Side-chain changes in a minibinder against a HicB family protein

The target is a predicted nuclease of the RNase H fold, HicB family, from Gammaproteobacteria.

Target sequence: MNAQDYGITVRRVIEEGEPCFEARVRELPDVVEYADTFEEAYELAIDTIETTAEALAEQGRAMPGPQPPADDFSGRITLRVPKTLHRALAHLAEDEGVSLNQHIVTVLSYCQNAPYGAGTPES

Starting binder sequence: MERQFRALQRRFRKMQSDPEPKSIFITVHFMKIRRFLPAARRQLPPERLRVVERLSGLMLEELERMLAEARRRRAAR

A model of the two together, with the target as the first chain:
């Protein structure tokens, strides 16, 4: 079980009169976490998913598995990238013996698990 | 540490507002508090630690009552 595969969403909210970040987990609707930063809210959600899995395993019960969203996300995105980036990605994919699409998916998956702010450009 | 404790308190208050919290989520909150306390003992000054331990103890006592009630609701079905 990999907690990062769950449908975690984080958004800014006002809770008890104060701004904070709310994390929810699609597959576990009773889970909600609040923190002062986006990163902390995400990390709390991860911890709670893992703790829920441990508690259910101790009770001999099955953990709901990760599920892709049904209607809002097809898995298809369209990007416009600079030609130099496109060429670099294509060359790396060729060197690894995989498709361009597969290489991009791998890179995005890796960056998604990195510390927050990796891959966020500054203007 | 204070941000983590605040998150535990917020989660507890949300659970208290639920008229029928599920036993698994009560158990998860119990586990999270129990895991938090050793880290707090290493990091907090003694005066603050006394308050945090007392408040955590009150939360744990209420969670035990909520868990017992949740189990009774399940058995009555």
């Amino acid at each position: 079980m990999n907690a990062q595969d769950y449908g975690i969403t984080v958004r800014r909210v006002i809770e008890e009169g104060e701004p904070c970040f709310e994390a929810r987990v699609r597959e576990l609707p009773d889970v909600v976490e609040y923190a002062d930063t986006f990163e902390e809210a995400y990390e709390l959600a991860i911890d709670t998913i893992e703790t829920t899995a441990e508690a259910l395993a101790e009770q001999g019960r099955a953990m709901p598995g990760p599920q892709p969203p049904a209607d809002d996300f097809s898995g298809r995105i369209t990007l416009r990238v600079p030609k130099t980036l496109h060429r670099a990605l294509a060359h790396l994919a060729e060197d690894e013996g995989v498709s361009l699409n597969q290489h991009i998916v791998t890179v995005l998956s890796y960056c998604q698990n990195a510390p927050y702010g990796a891959g966020t450009p500054e203007s | 540490m204070e941000r983590q404790f605040r998150a535990l308190q917020r989660r507890f208050r949300k659970m208290q507002s639920d008229p029928e919290p599920k036993s698994i989520f009560i158990t998860v909150h119990f586990m999270k508090i129990r895991r938090f306390l050793p880290a707090a003992r290493r990091q907090l000054p003694p005066e603050r630690l006394r308050v945090v331990e007392r408040l955590s103890g009150l939360m744990l006592e209420e969670l035990e009552r909520m868990l017992a009630e949740a189990r009774r609701r399940r058995a009555a079905r």

All structures and all shifts in binding described here are computed, not measured.

True or false: compared with the starting design, R to E at both positions 13 and 35 changes predicted binding very little.

Prediction: False; binding deteriorates sharply. In the starting binder, R13 forms a salt bridge with target E16, while R35 pairs with target E54 and hydrogen-bonds to target T51. The mutant cannot be placed reliably, plausibly because both attractions become repulsions between acids. The starting design stays.

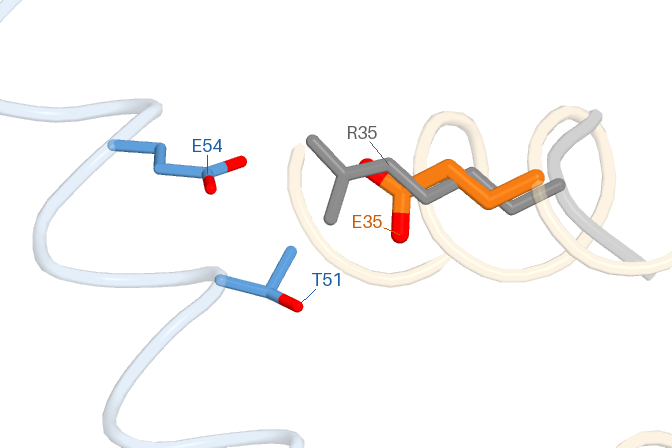
R to E at position 35 near target T51 and E54, with the old side chain gray, the new one orange and target residues blue. Dashes in these pictures mark polar contacts in a single prediction; a bond that most other predictions lack is treated as absent in the text.

Does the mutant with R to S at position 3 and S to R at position 17 gain or lose predicted affinity?

Prediction: It gains affinity and becomes the best design so far. Binder S17 has no lasting contact, whereas R17 forms salt bridges with target E15 and E16. These probably outweigh the bridges lost between binder R3 and target E40 and between binder K14 and target E15, although neither change is tested alone.

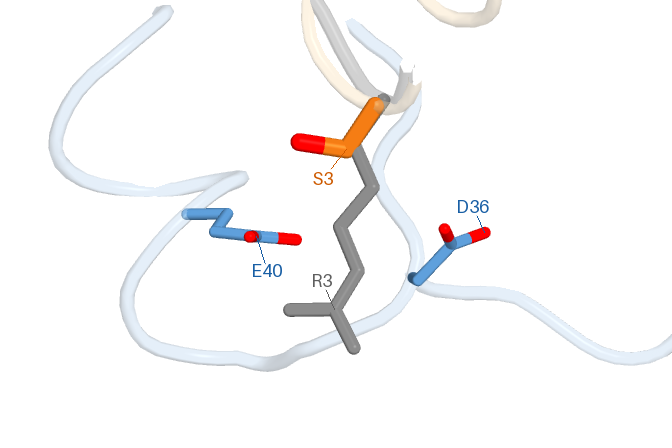
R to S at position 3, with target D36 and E40.

Should the mutant with R to N at position 10 and R to E at position 11 be expected to bind worse than the best design so far?

Prediction: Yes, far worse, so it is dropped. Binder R10 rests against target Y34 and pairs with target D36, while binder R11 pairs with target E33. The mutant finds no convincing fit, which suggests that this acidic patch needs some positive charge opposite it.

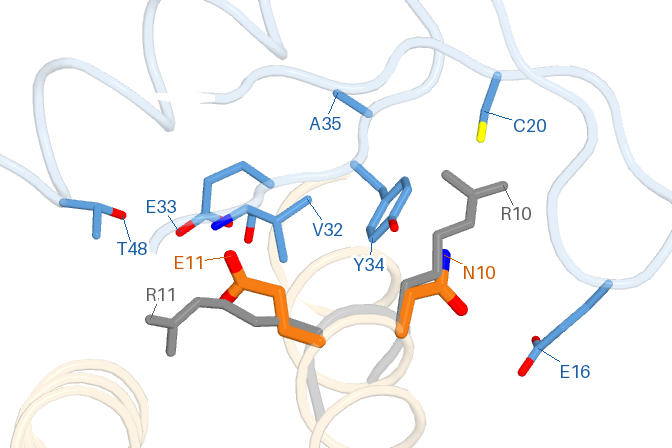
R to N at position 10 and R to E at position 11, overlaid on the earlier pose, with target residues including E33 and Y34.

Give me a call on R to H at position 13 with I to F at position 24: keep, cut, or indifferent?

Prediction: Cut; modelled binding worsens greatly, and the binder's placement becomes uncertain. Binder R13 pairs with target E16, and binder I24 nestles against target A55 and L56. Mostly uncharged histidine may miss the salt bridge, or the phenyl ring may fit poorly.

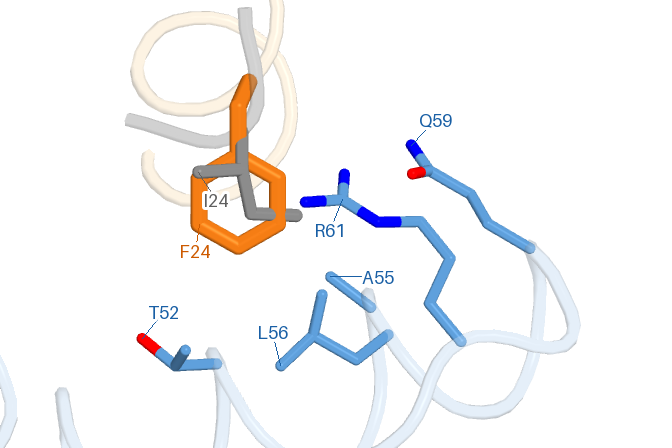
I to F at position 24, with target residues including A55 and L56.

Rank R to Y at position 17 against the best design so far: which is predicted to bind more strongly?

Prediction: The best design so far does, and R17 stays. Tyrosine only grazes target E16, where arginine pairs with both E15 and E16. This lone change supports the idea that those salt bridges matter.

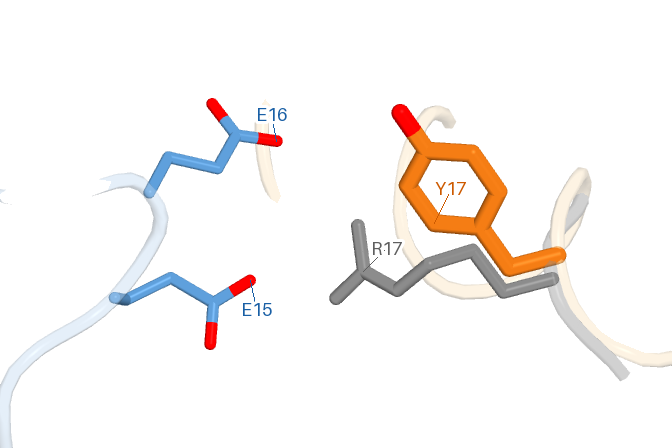
R to Y at position 17, with target E15 and E16.

True or false: compared with the best design so far, K to Q at position 14 changes predicted binding very little.

Prediction: False; binding improves, and Q14 is carried forward. Binder K14 lies against target V32 and Y34 but also near the positive charge of target R24. Neutral glutamine keeps the Y34 contact and presumably relieves that repulsion. The gain comes even though binder K32 loses its salt bridge to target D47.

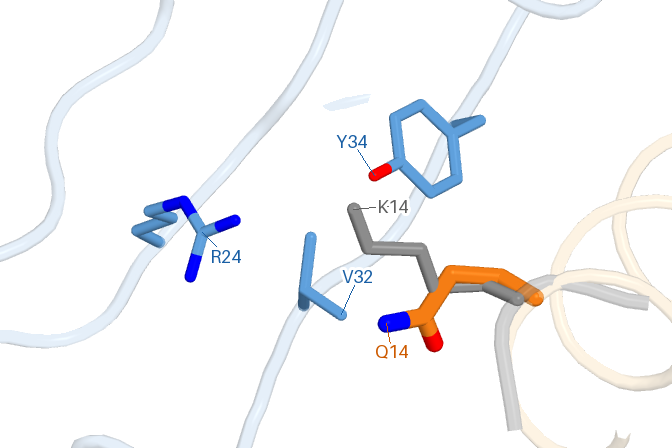
K to Q at position 14, with target R24, V32 and Y34.

Explain whether F to M at position 30 with R to E at position 74 raises or lowers predicted affinity.

Prediction: Affinity rises, and both changes join the best design so far. Neither binder position, in the second and third helices respectively, holds a steady contact with the target before or after, so the contacts do not explain the gain.

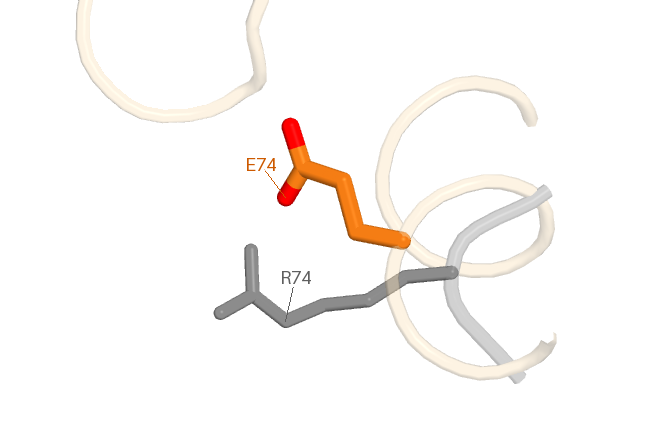
R to E at position 74, with no target residue near enough to draw.

May I ask whether K to V at position 32 is expected to bind worse than the best design so far?

Prediction: Yes, far worse, so lysine stays. Binder K32, in the second helix, now forms a salt bridge with target E33 and a hydrogen bond with target T48. Valine merely leans on target T51, suggesting that a short nonpolar group cannot replace lysine's reach and charge.

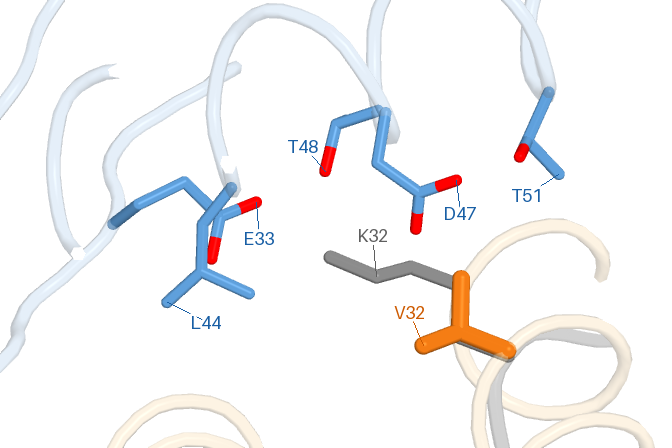
K to V at position 32, with target residues including E33, T48 and T51.

Keep, cut, or indifferent: what is the call on R to W at position 10 with F to N at position 25?

Prediction: Indifferent; computed binding is about level, and neither change is adopted. Binder W10 gives up the salt bridge to target D36 but spreads over target C20, Y34, A35 and D36. Binder N25 hardly reaches target D30 and V31, which phenylalanine covers. A gain may offset a loss, or both changes may matter little.

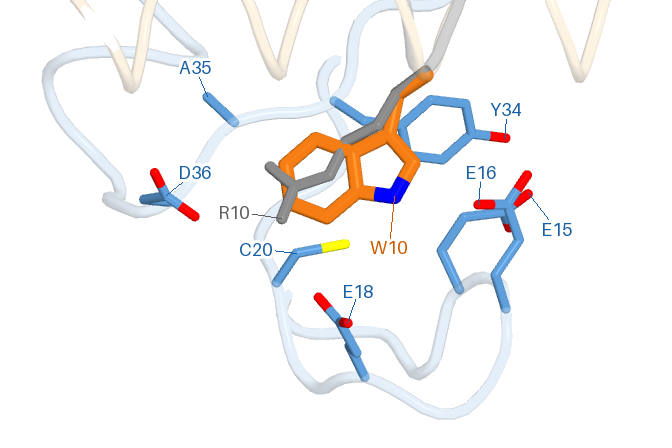
R to W at position 10, with target residues including C20, Y34, A35 and D36.

Rank S to K at position 3 with Q to I at position 14 against the best design so far: which is modelled as stronger?

Prediction: The best design so far, by a wide margin. Binder K3 turns a hydrogen bond with target E40 into a salt bridge, and binder I14 touches target E15 as well as Y34. However, binder R11 loses its current hold on target V32 and the backbone of target D30, which may cost more than the additions bring.

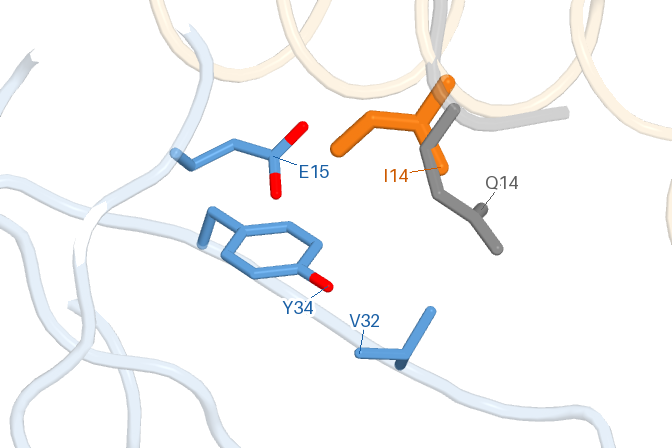
Q to I at position 14, with target E15, V32 and Y34.

True or false: R to L at position 17 with V to S at position 28 leaves predicted binding nearly unchanged.

Prediction: False; binding falls far below the best design so far. Binder L17 loses the bridges to target E15 and E16. Binder V28 sits against target T51 and T52, whereas serine keeps only T51, adding a hydrogen bond to it. Extra packing elsewhere along the second helix apparently fails to compensate.

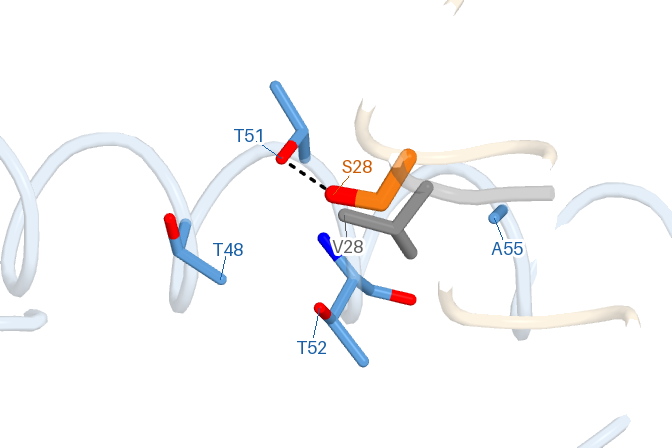
V to S at position 28, with target T48, T51, T52 and A55.

Does A to L at position 7 with K to S at position 32 gain or lose predicted affinity against the best design so far?

Prediction: It loses a great deal, and no dependable bound arrangement emerges. Binder A7 just brushes target Y34 and L44, so leucine might crowd that spot. Serine is probably too short to replace the links from binder K32 to target E33 and T48.

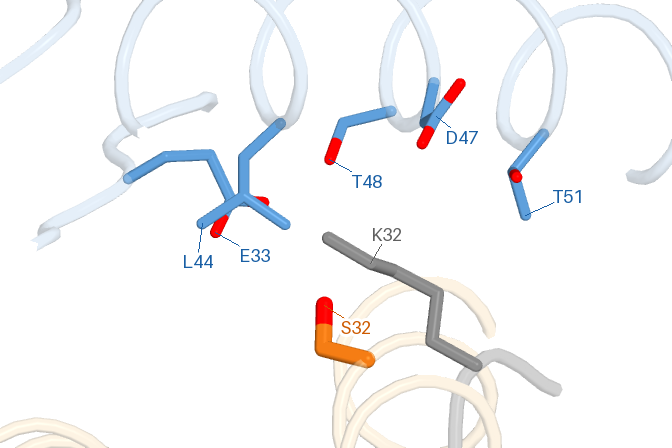
K to S at position 32, with target residues including E33 and T48.

Should we expect A to D at position 7 with M to L at position 31 to bind worse than the best design so far?

Prediction: Yes, much worse. Binder D7 contacts target A35 and L44 but brings a negative charge near target E40. Binder L31 keeps methionine's contact with target T51 and loses the one with A55. Repulsion and reduced packing could both contribute.

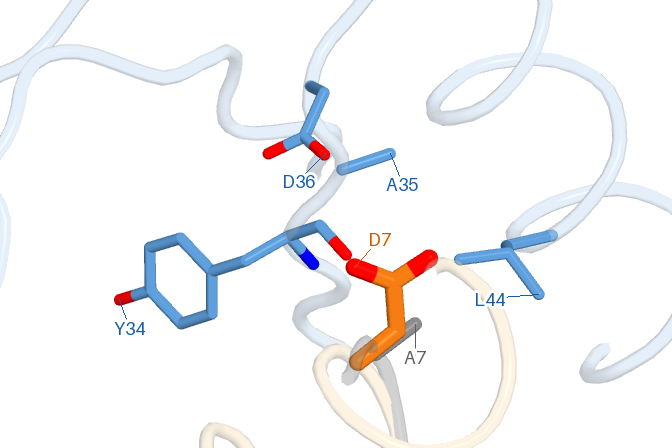
A to D at position 7, with target Y34, A35, D36 and L44.

Give me a call on R to H at position 17 with I to W at position 24: keep, cut, or indifferent?

Prediction: Cut; expected binding drops steeply. Binder W24 leaves target A55 and touches target D30, V31, T52 and L56. That broader contact seems not to make up for binder H17 losing the bridges to target E15 and E16, and the bulky ring may itself be a burden. Binder R11 also loses its hydrogen bond to the backbone of target D30.

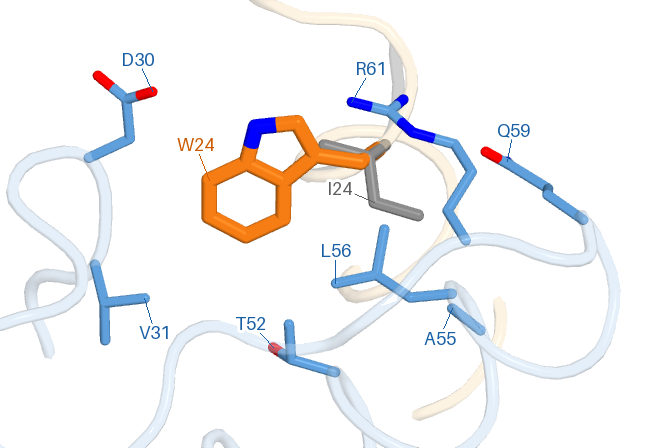
I to W at position 24, with target residues including D30, V31, T52 and L56.

Which is predicted to bind more strongly, the best design so far or the mutant with Q to S at position 14 and K to Y at position 32?

Prediction: The best design so far is much stronger. Binder S14 still touches target Y34, and binder Y32 hydrogen-bonds to target D47 and T48, but lysine's salt bridge to target E33 is gone. Binder S3 and R11 lose contacts too, so the damage may be spread across the interface.

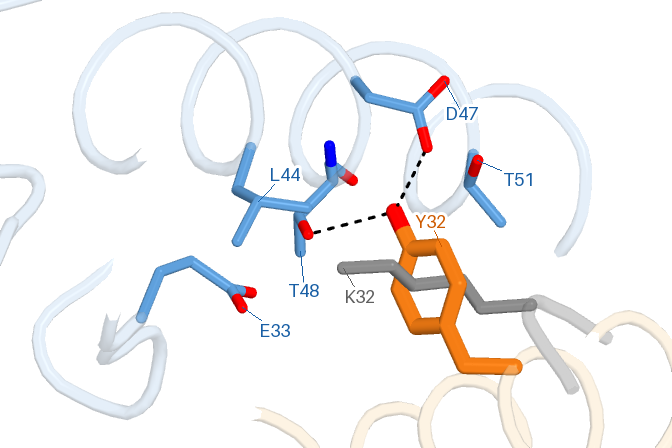
K to Y at position 32, with target residues including E33, D47 and T48.

True or false: R to Y at position 6 with A to R at position 7 has little effect on predicted binding.

Prediction: False; binding is far weaker than for the best design so far. Binder R7 gains a salt bridge with target E40, but binder Y6 loses the one with target D36. Binder S3, R10 and R11 also lose contacts, perhaps because the larger residue at position 7 shifts the first helix.

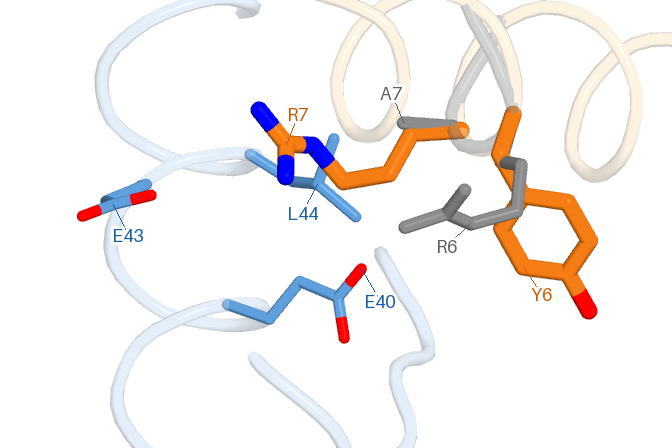
R to Y at position 6 and A to R at position 7, with the earlier binder overlaid on the new pose beside target E40, E43 and L44.

The best design overall carries R to S at position 3, K to Q at position 14, S to R at position 17, F to M at position 30 and R to E at position 74. It is predicted to bind far better than the start, and its interface is modelled with confidence.

Final binder sequence: MESQFRALQRRFRQMQRDPEPKSIFITVHMMKIRRFLPAARRQLPPERLRVVERLSGLMLEELERMLAEARRREAAR

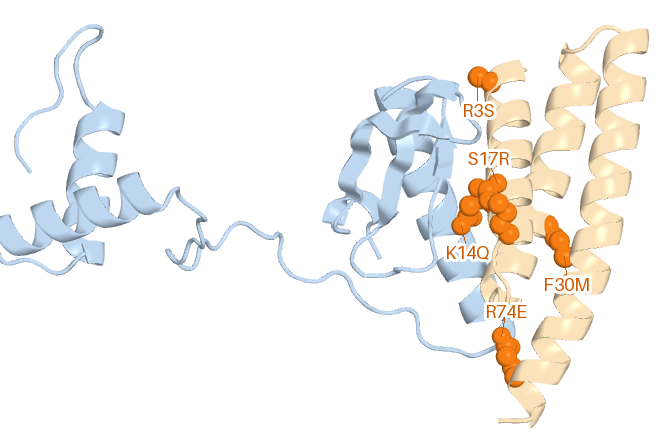
The final complex, with the target pale blue, the binder pale orange and side chains that differ from the start as orange spheres.

The predictions favor long, positive binder side chains facing the target's acids: R6 and R10 at target D36, R13 at E16, R17 at E15 and E16, K22 at D30, K32 at E33 and R35 at E54. Single changes support R17 and K32 most directly, while position 10 accepts tryptophan in one paired change. Binder R11 holds the backbone of target D30 and V32. Position 14, near target R24, does better with neutral glutamine than with lysine.

The favored design also keeps a nonpolar face on its second helix, with I24, V28 and M31 against the target helix from T51 to L56, and F25 against target D30 and V31. The predictions argue against removing the charge at 17 or 32. With less certainty, since these changes come only in pairs, they also disfavor acids facing the target's acids, larger residues at 7, aromatic rings at 24 and reduced packing at 28 or 31.